# Nanobody variants against nucleoid-associated protein HNE_0371

The target is nucleoid-associated protein HNE_0371 from Hyphomonas neptunium.

Target sequence: MKDLAQIMQQAQAMQAKMAEVQQKIENTEADGVAGAGLVRVKLRGKGELISVTIDKSLMGDDPEIVEDLIKAAHSDARKRLDQAMEDAMKTATAGFGGMLPGFKLPF

Starting nanobody, numbered sequentially along the chain: EVQLVESGGGLVQPGGSLRLSCAASGYTSSFDFMGWYRQAPGKGREFVAAIFKGNKLIYADSVKGRFTISRDNSKNTVYLQMNSLRAEDTAVYYCAAWSEEDSSEDYWGQGTQVTVSS

All structures and binding outcomes described here come from computational prediction, and none has been measured.

## 1. F33L

In the starting design, which is the first baseline, CDR1 residue Phe33 rests against target Gly35, Ala36 and Leu38. The mutant is predicted to bind better and becomes the baseline. Leu33 reaches only Gly35, and binder Tyr37 loses its hydrogen bond to the Gly35 backbone. These losses do not explain the gain, though leucine may fit beside this target loop more easily than a rigid ring.

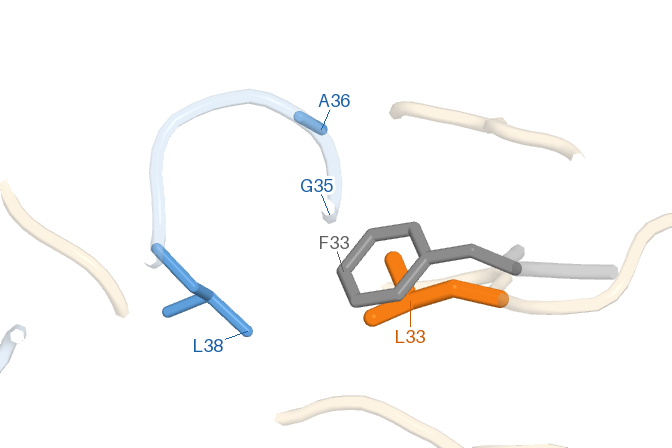
F33L, with the old side chain in gray, the new one in orange, and target Gly35, Ala36 and Leu38 in blue. These views use one predicted model apiece and draw its polar contacts as dashes; a bond that most other predictions lack is treated as absent in the text.

## 2. L33I/S103T

Binder Leu33 contacts target Gly35, while Ser103 in CDR3 grazes target Val33, Ala72 and Asp76. The mutant is far less likely to bind, by the model, and is dropped. No reliable complex is obtained. Both edits add a branch next to the backbone, which could crowd the interface or distort a loop, but either could be responsible.

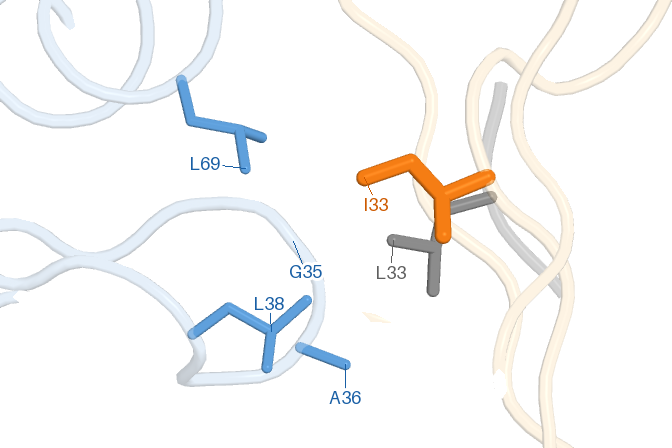
L33I beside target Gly35, Ala36, Leu38 and Leu69.

## 3. M34I/D106A

Met34 in CDR1 has no consistent target contact, and Asp106 in CDR3 lies against target Ala36. The modelled interface improves, and both edits enter the baseline. Ile34 stays off the target, and Ala106 keeps the Ala36 contact. Binder Tyr37 regains its hydrogen bond to the Gly35 backbone, and binder Glu100 meets target Ala72. An uncharged methyl group plausibly suits Ala36 better than a carboxylate, although Ile34 could also contribute indirectly.

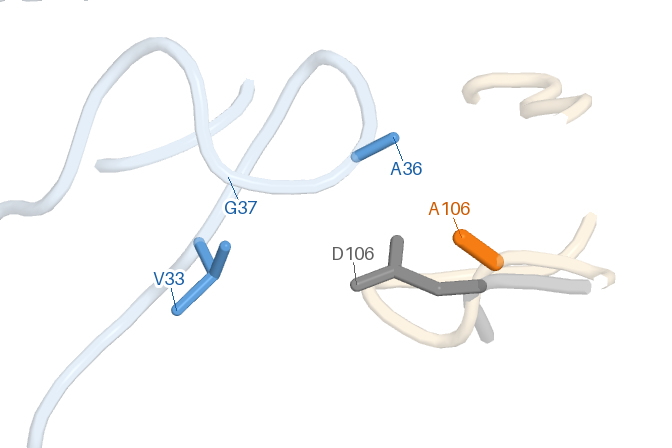
D106A beside target Val33, Ala36 and Gly37.

## 4. Y59R

Tyr59 in CDR2 only brushes target Ser57. The edit is predicted to be tolerated without benefit, so the baseline stands. Arg59 is just as peripheral, and binder Trp108 loses contact with target Ala36. The added charge finds no partner, which probably explains its lack of effect.

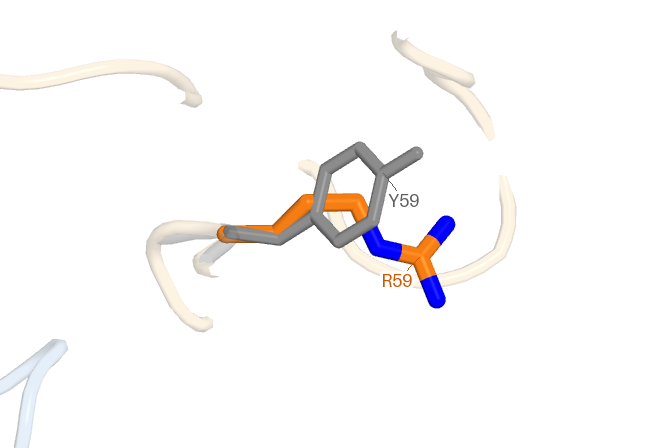
Y59R, with no target residue close enough to be drawn.

## 5. E100D

Glu100 in CDR3 leans on target Ala72. Predicted binding is essentially unchanged, and the edit is not retained. The shorter Asp100 scarcely reaches Ala72, suggesting that this contact contributes little.

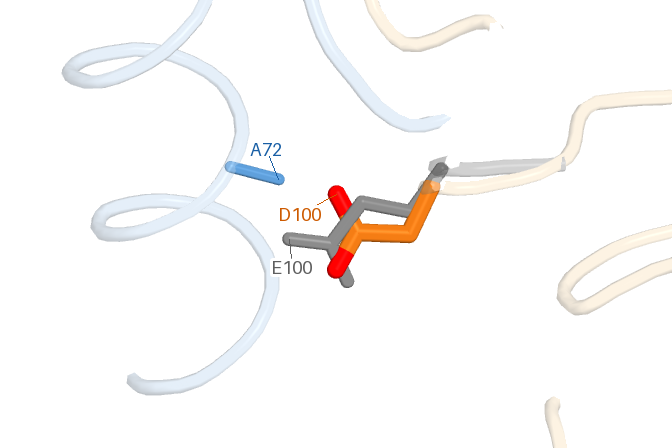
E100D beside target Ala72.

## 6. I58V/E105D

Ile58 in CDR2 contacts target Ser57, Leu58 and Ile65, and Glu105 in CDR3 forms a salt bridge with target Arg80. The mutant is predicted to bind about as well as the baseline, which is kept. Val58 retains only Ser57, while Asp105 preserves the salt bridge. Binder Phe52 gains target Leu38 and Leu58 and leaves Asp68, so its ring may compensate for the hydrophobic contact that valine gives up.

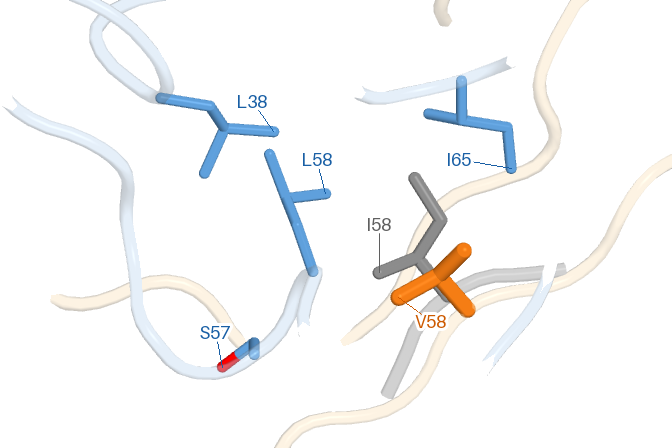
I58V beside target Leu38, Ser57, Leu58 and Ile65.

## 7. L33M

Binder Leu33 touches target Gly35. The modelled interface neither improves nor deteriorates, and leucine stays. Met33 extends to Ala36 and Leu38 as well. Binder Phe52 trades target Asp68 for Leu38, and binder Ile58 trades target Leu58 for Asp61. Methionine reaches the same residues as the original phenylalanine yet performs like leucine, so an adaptable aliphatic shape may matter more here than reach.

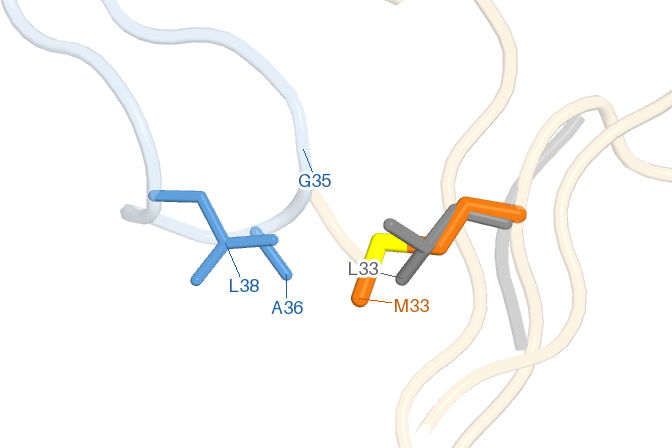
L33M beside target Gly35, Ala36 and Leu38.

## 8. Y59F

Binder Tyr59 makes only glancing contact with target Ser57. Removing its hydroxyl is predicted to be neutral, and the baseline is unchanged. Phe59 grazes Ser57 in the same way, so the hydroxyl appears to have no role in the interface.

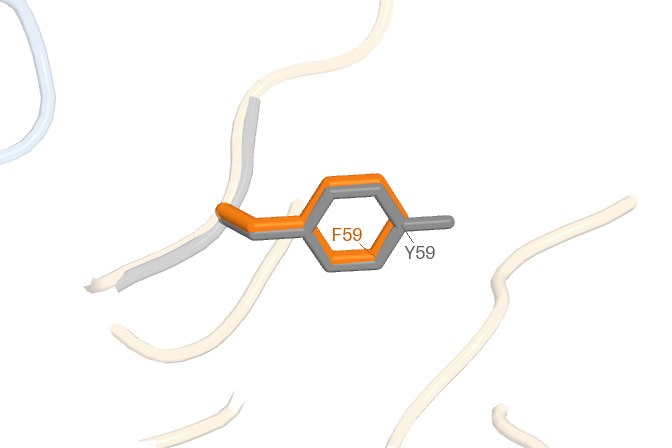
Y59F, with no target residue near enough to appear.

## 9. F52D/I58L

In CDR2, Phe52 lies against target Ile65, Asp68 and Leu69, and Ile58 against target Ser57, Leu58 and Ile65. This mutant is predicted to bind much more weakly and is discarded. Asp52 keeps only Ile65, and the binder's new Leu58 holds target Leu58 and Ile65 but not Ser57. Binder Ser104 also loses its hydrogen bond to target Asp76. F52D is the likelier cause, since it removes a hydrophobic ring and puts negative charge near Asp68, but the edits are not separated.

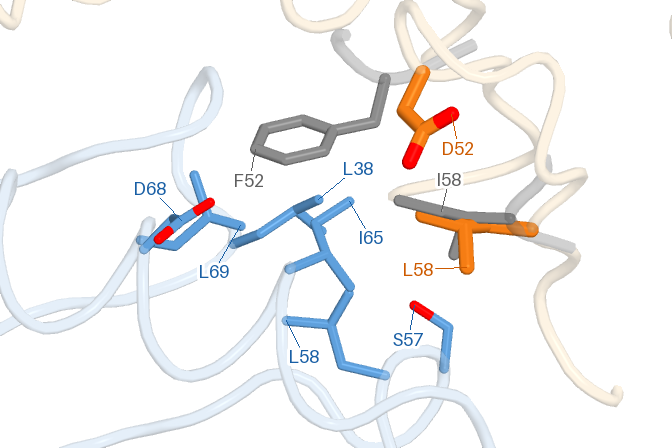
F52D/I58L beside target Leu38, Ser57, Leu58, Ile65, Asp68 and Leu69.

## 10. Y59L

Binder Tyr59 sits at the rim of the interface, just reaching target Ser57. By the model, the mutant is about as likely to bind as the baseline, and it is not adopted. Leu59 is equally marginal. With arginine, phenylalanine and leucine all accepted, this side chain seems to matter little for recognition.

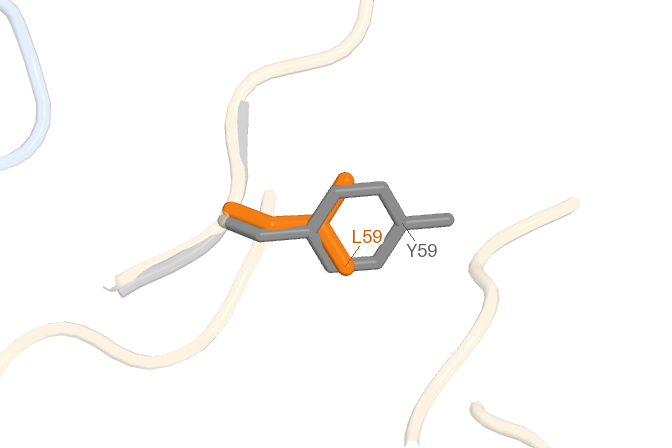
Y59L, with no target residue within drawing range.

## 11. S103N/S104K

In the baseline CDR3, Ser103 hydrogen-bonds to target Asp76, while Ser104 rests on Asp76 and hydrogen-bonds to both it and Arg80. The pair of edits is predicted to be tolerated, with no gain, and is set aside. Asn103 only skims target Asp76 and Lys79, and Lys104 makes no lasting contact. The serine hydrogen bonds thus appear dispensable, perhaps because water can satisfy these groups equally well.

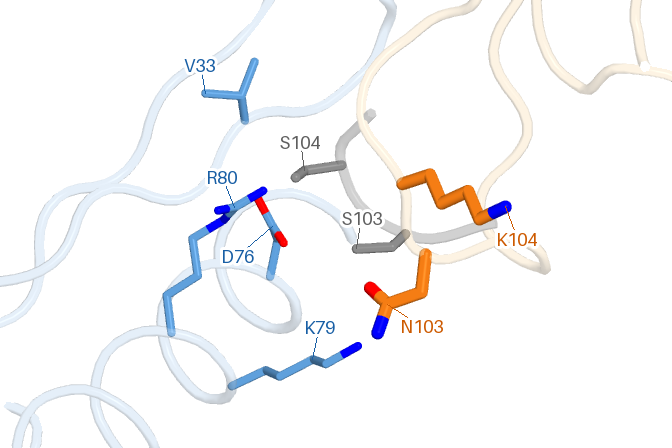
S103N/S104K beside target Val33, Asp76, Lys79 and Arg80.

## 12. W98V/S104L

Trp98 in CDR3 spans target Ala34, Gly35, Leu69 and Ala72, and binder Ser104 hydrogen-bonds to target Asp76 and Arg80. The modelled interface deteriorates, so the baseline is retained. Val98 touches only Gly35, and Leu104 lies against Asp76 without hydrogen bonds.

Elsewhere, binder Lys56 loses its salt bridge to target Glu64, and binder Glu100 leaves Ala72. Binder Phe52 moves from Asp68 to Leu38, and Ile58 gains target Asp61. Since the serine bonds appear dispensable in mutant 11, loss of the broad indole ring is the more plausible cause, though it is not isolated.

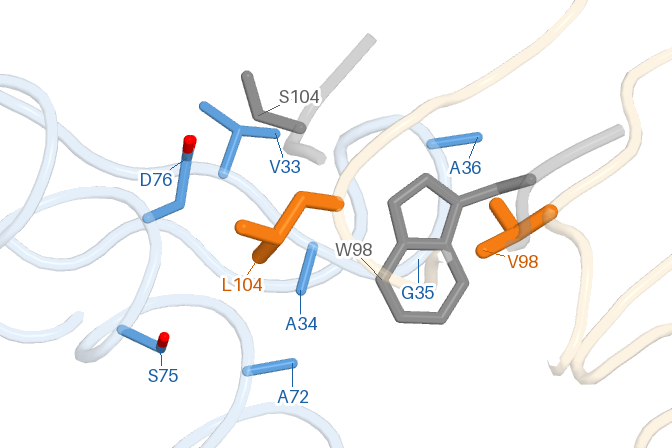
W98V/S104L beside target Ala34, Gly35, Ala72 and Asp76.

## 13. E100Q

Binder Glu100 contacts target Ala72. Removing the charge makes no appreciable difference to predicted binding, and glutamate is kept. Gln100 maintains the contact, as expected for a side chain of similar size facing a residue with no charge to pair with.

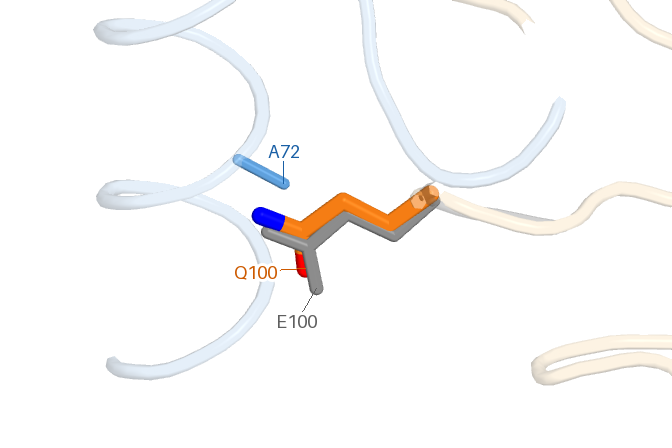
E100Q beside target Ala72.

## 14. W98L/E100I

Binder Trp98 covers target Ala34, Gly35, Leu69 and Ala72, the last of which also touches binder Glu100. The mutant is predicted to bind worse and is not carried forward. Leu98 contacts only Gly35 and Ala36, while Ile100 stays on Ala72. Binder Tyr37 loses its hydrogen bond to the Ala36 backbone, and binder Leu33 and Ile58 release Gly35 and Ser57, respectively. Leucine is probably too short to bridge the target loop and helix as tryptophan does, although Ile100 may share the cost.

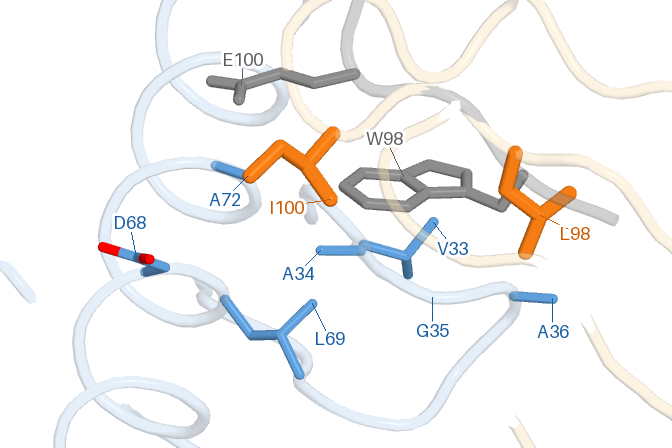
W98L/E100I beside target Ala34, Gly35, Ala36, Leu69 and Ala72.

## 15. S103P/S104G

Binder Ser103 hydrogen-bonds to target Asp76, and Ser104 to both Asp76 and Arg80. Together the edits are predicted to be advantageous, and the mutant becomes the baseline. Pro103 sits against target Ala72 and Asp76, while Gly104 only lightly meets Val33, Asp76 and Arg80. Binder Trp98 gains Ala36, and Glu100 leaves Ala72. Proline restricts the backbone and glycine permits tight turns, so the pair may shape CDR3 to fit the target helix. Neither edit can be credited alone.

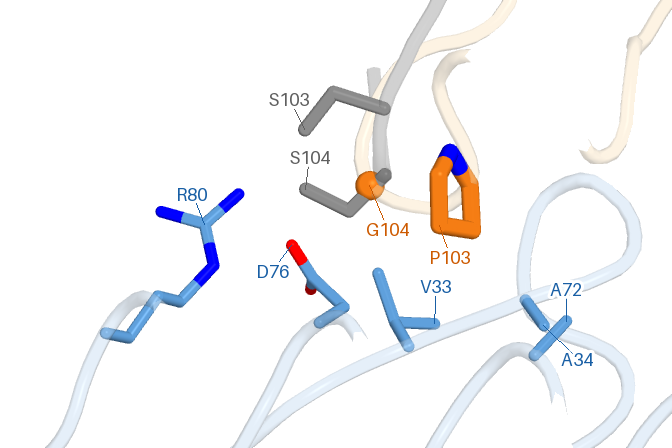
S103P/S104G beside target Val33, Ala34, Ala72, Asp76 and Arg80.

## 16. F52W

Binder Phe52 rests on target Ile65, Asp68 and Leu69. Predicted binding stays level, and phenylalanine is retained. Trp52 touches the same residues, while binder Lys56 loses its salt bridge to target Glu64. This patch of helix appears to accept either aromatic ring, with no net reward for the larger one.

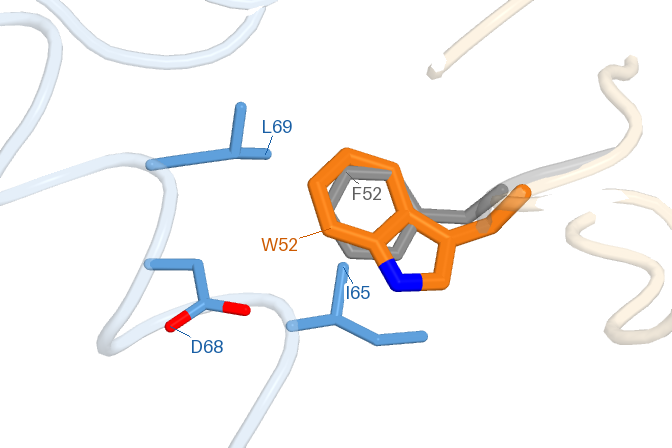
F52W beside target Ile65, Asp68 and Leu69.

## 17. F52R

The ring of binder Phe52 covers target Ile65 and Leu69 and adjoins Asp68. The edit is predicted to be damaging and is rejected. Arg52 keeps Ile65 and forms a salt bridge with Asp68, but no longer reaches Leu69. Binder Lys53 loses its own bridge to Asp68, and binder Lys56 loses both its Asp62 contact and its bridge to Glu64. The arginine seems merely to take over an existing charge pairing, at the expense of aromatic packing.

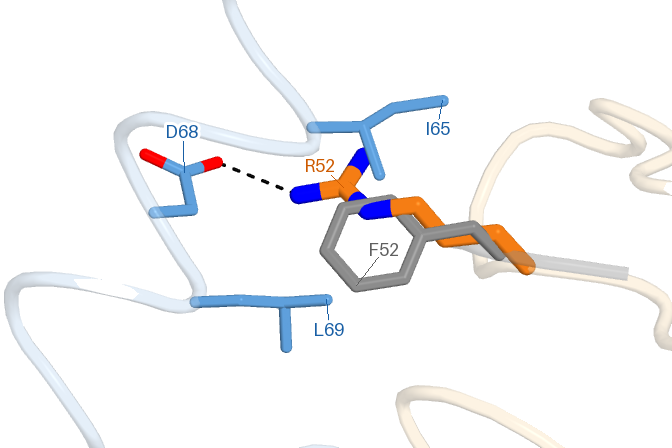
F52R beside target Ile65, Asp68 and Leu69.

## 18. F52G/G104F

Binder Phe52 contacts target Ile65, Asp68 and Leu69, while binder Gly104 lies just within reach of Val33, Asp76 and Arg80. By the model, this mutant is much less likely to bind, and the baseline stands. It yields no dependable binding arrangement. Removing the ring at 52 probably uncovers the hydrophobic patch, and a bulky residue at 104 could disrupt the CDR3 turn. Either or both may account for the result.

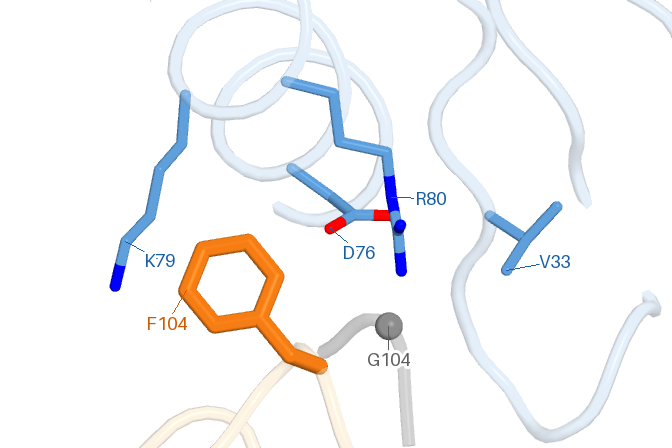
G104F beside target Val33, Asp76, Lys79 and Arg80.

## 19. W98Q/D102Q

Binder Trp98 lies across target Ala34, Gly35, Ala36, Leu69 and Ala72, whereas Asp102 in CDR3 only grazes target Lys79. The mutant is predicted to bind more weakly and is not kept. Gln98 touches Ala34 and hydrogen-bonds to the Gly35 backbone, and Gln102 has no stable contact. Binder Tyr37 loses its bond to the Ala36 backbone, Pro103 leaves Asp76, and Lys53 gains packing against Asp68. A new hydrogen bond apparently cannot replace the indole's broad nonpolar surface, though D102Q may contribute.

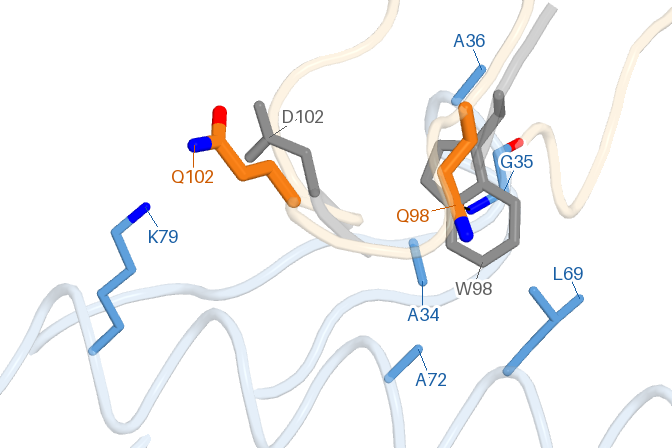
W98Q/D102Q beside target Ala34, Gly35, Ala36, Leu69, Ala72 and Lys79.

## Final design

The best design is mutant 15, carrying F33L/M34I/S103P/S104G/D106A. It is predicted to bind far better than the starting nanobody, and its interface is modelled with confidence.

Final sequence: EVQLVESGGGLVQPGGSLRLSCAASGYTSSFDLIGWYRQAPGKGREFVAAIFKGNKLIYADSVKGRFTISRDNSKNTVYLQMNSLRAEDTAVYYCAAWSEEDPGEAYWGQGTQVTVSS

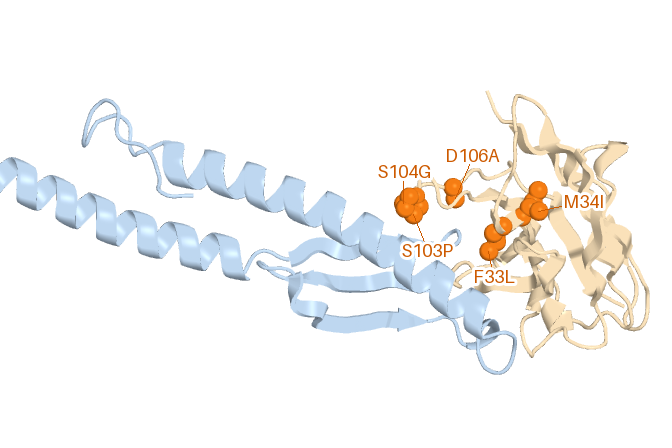
The final complex, with the target in pale blue, the binder in pale orange and side chains that differ from the start as orange spheres.

## What the predictions favor

The predictions favor large aromatic side chains at two binder positions. Trp98 links target Ala34, Gly35 and Ala36 to Leu69 and Ala72, and phenylalanine or tryptophan at 52 covers Ile65, Asp68 and Leu69. Hydrophobic Phe47 and Ile58 extend the interface over target Leu38, Ser57, Leu58 and Ile65, with valine tolerated at 58 alongside E105D.

Several other residues, never varied, complete the modelled interface. Binder Tyr37 hydrogen-bonds to the Gly35 and Ala36 backbone, and Trp108 contacts Ala36. Binder Lys53 pairs with target Asp68, and Lys56 with Asp62 and Glu64.

Near the target's Gly35 loop, the model prefers leucine or methionine to phenylalanine at binder position 33, although Leu33 is not among the final design's main contacts. It also favors Ala106 together with Ile34, and the Pro103/Gly104 pair over serines that hydrogen-bond to the target. Position 59 and the charge at 100 appear to matter little.

The predictions argue against charge or loss of the ring at 52, smaller residues at 98, and the L33I/S103T combination. Among these, only F52R is tested alone, so the other cautions rest on paired edits.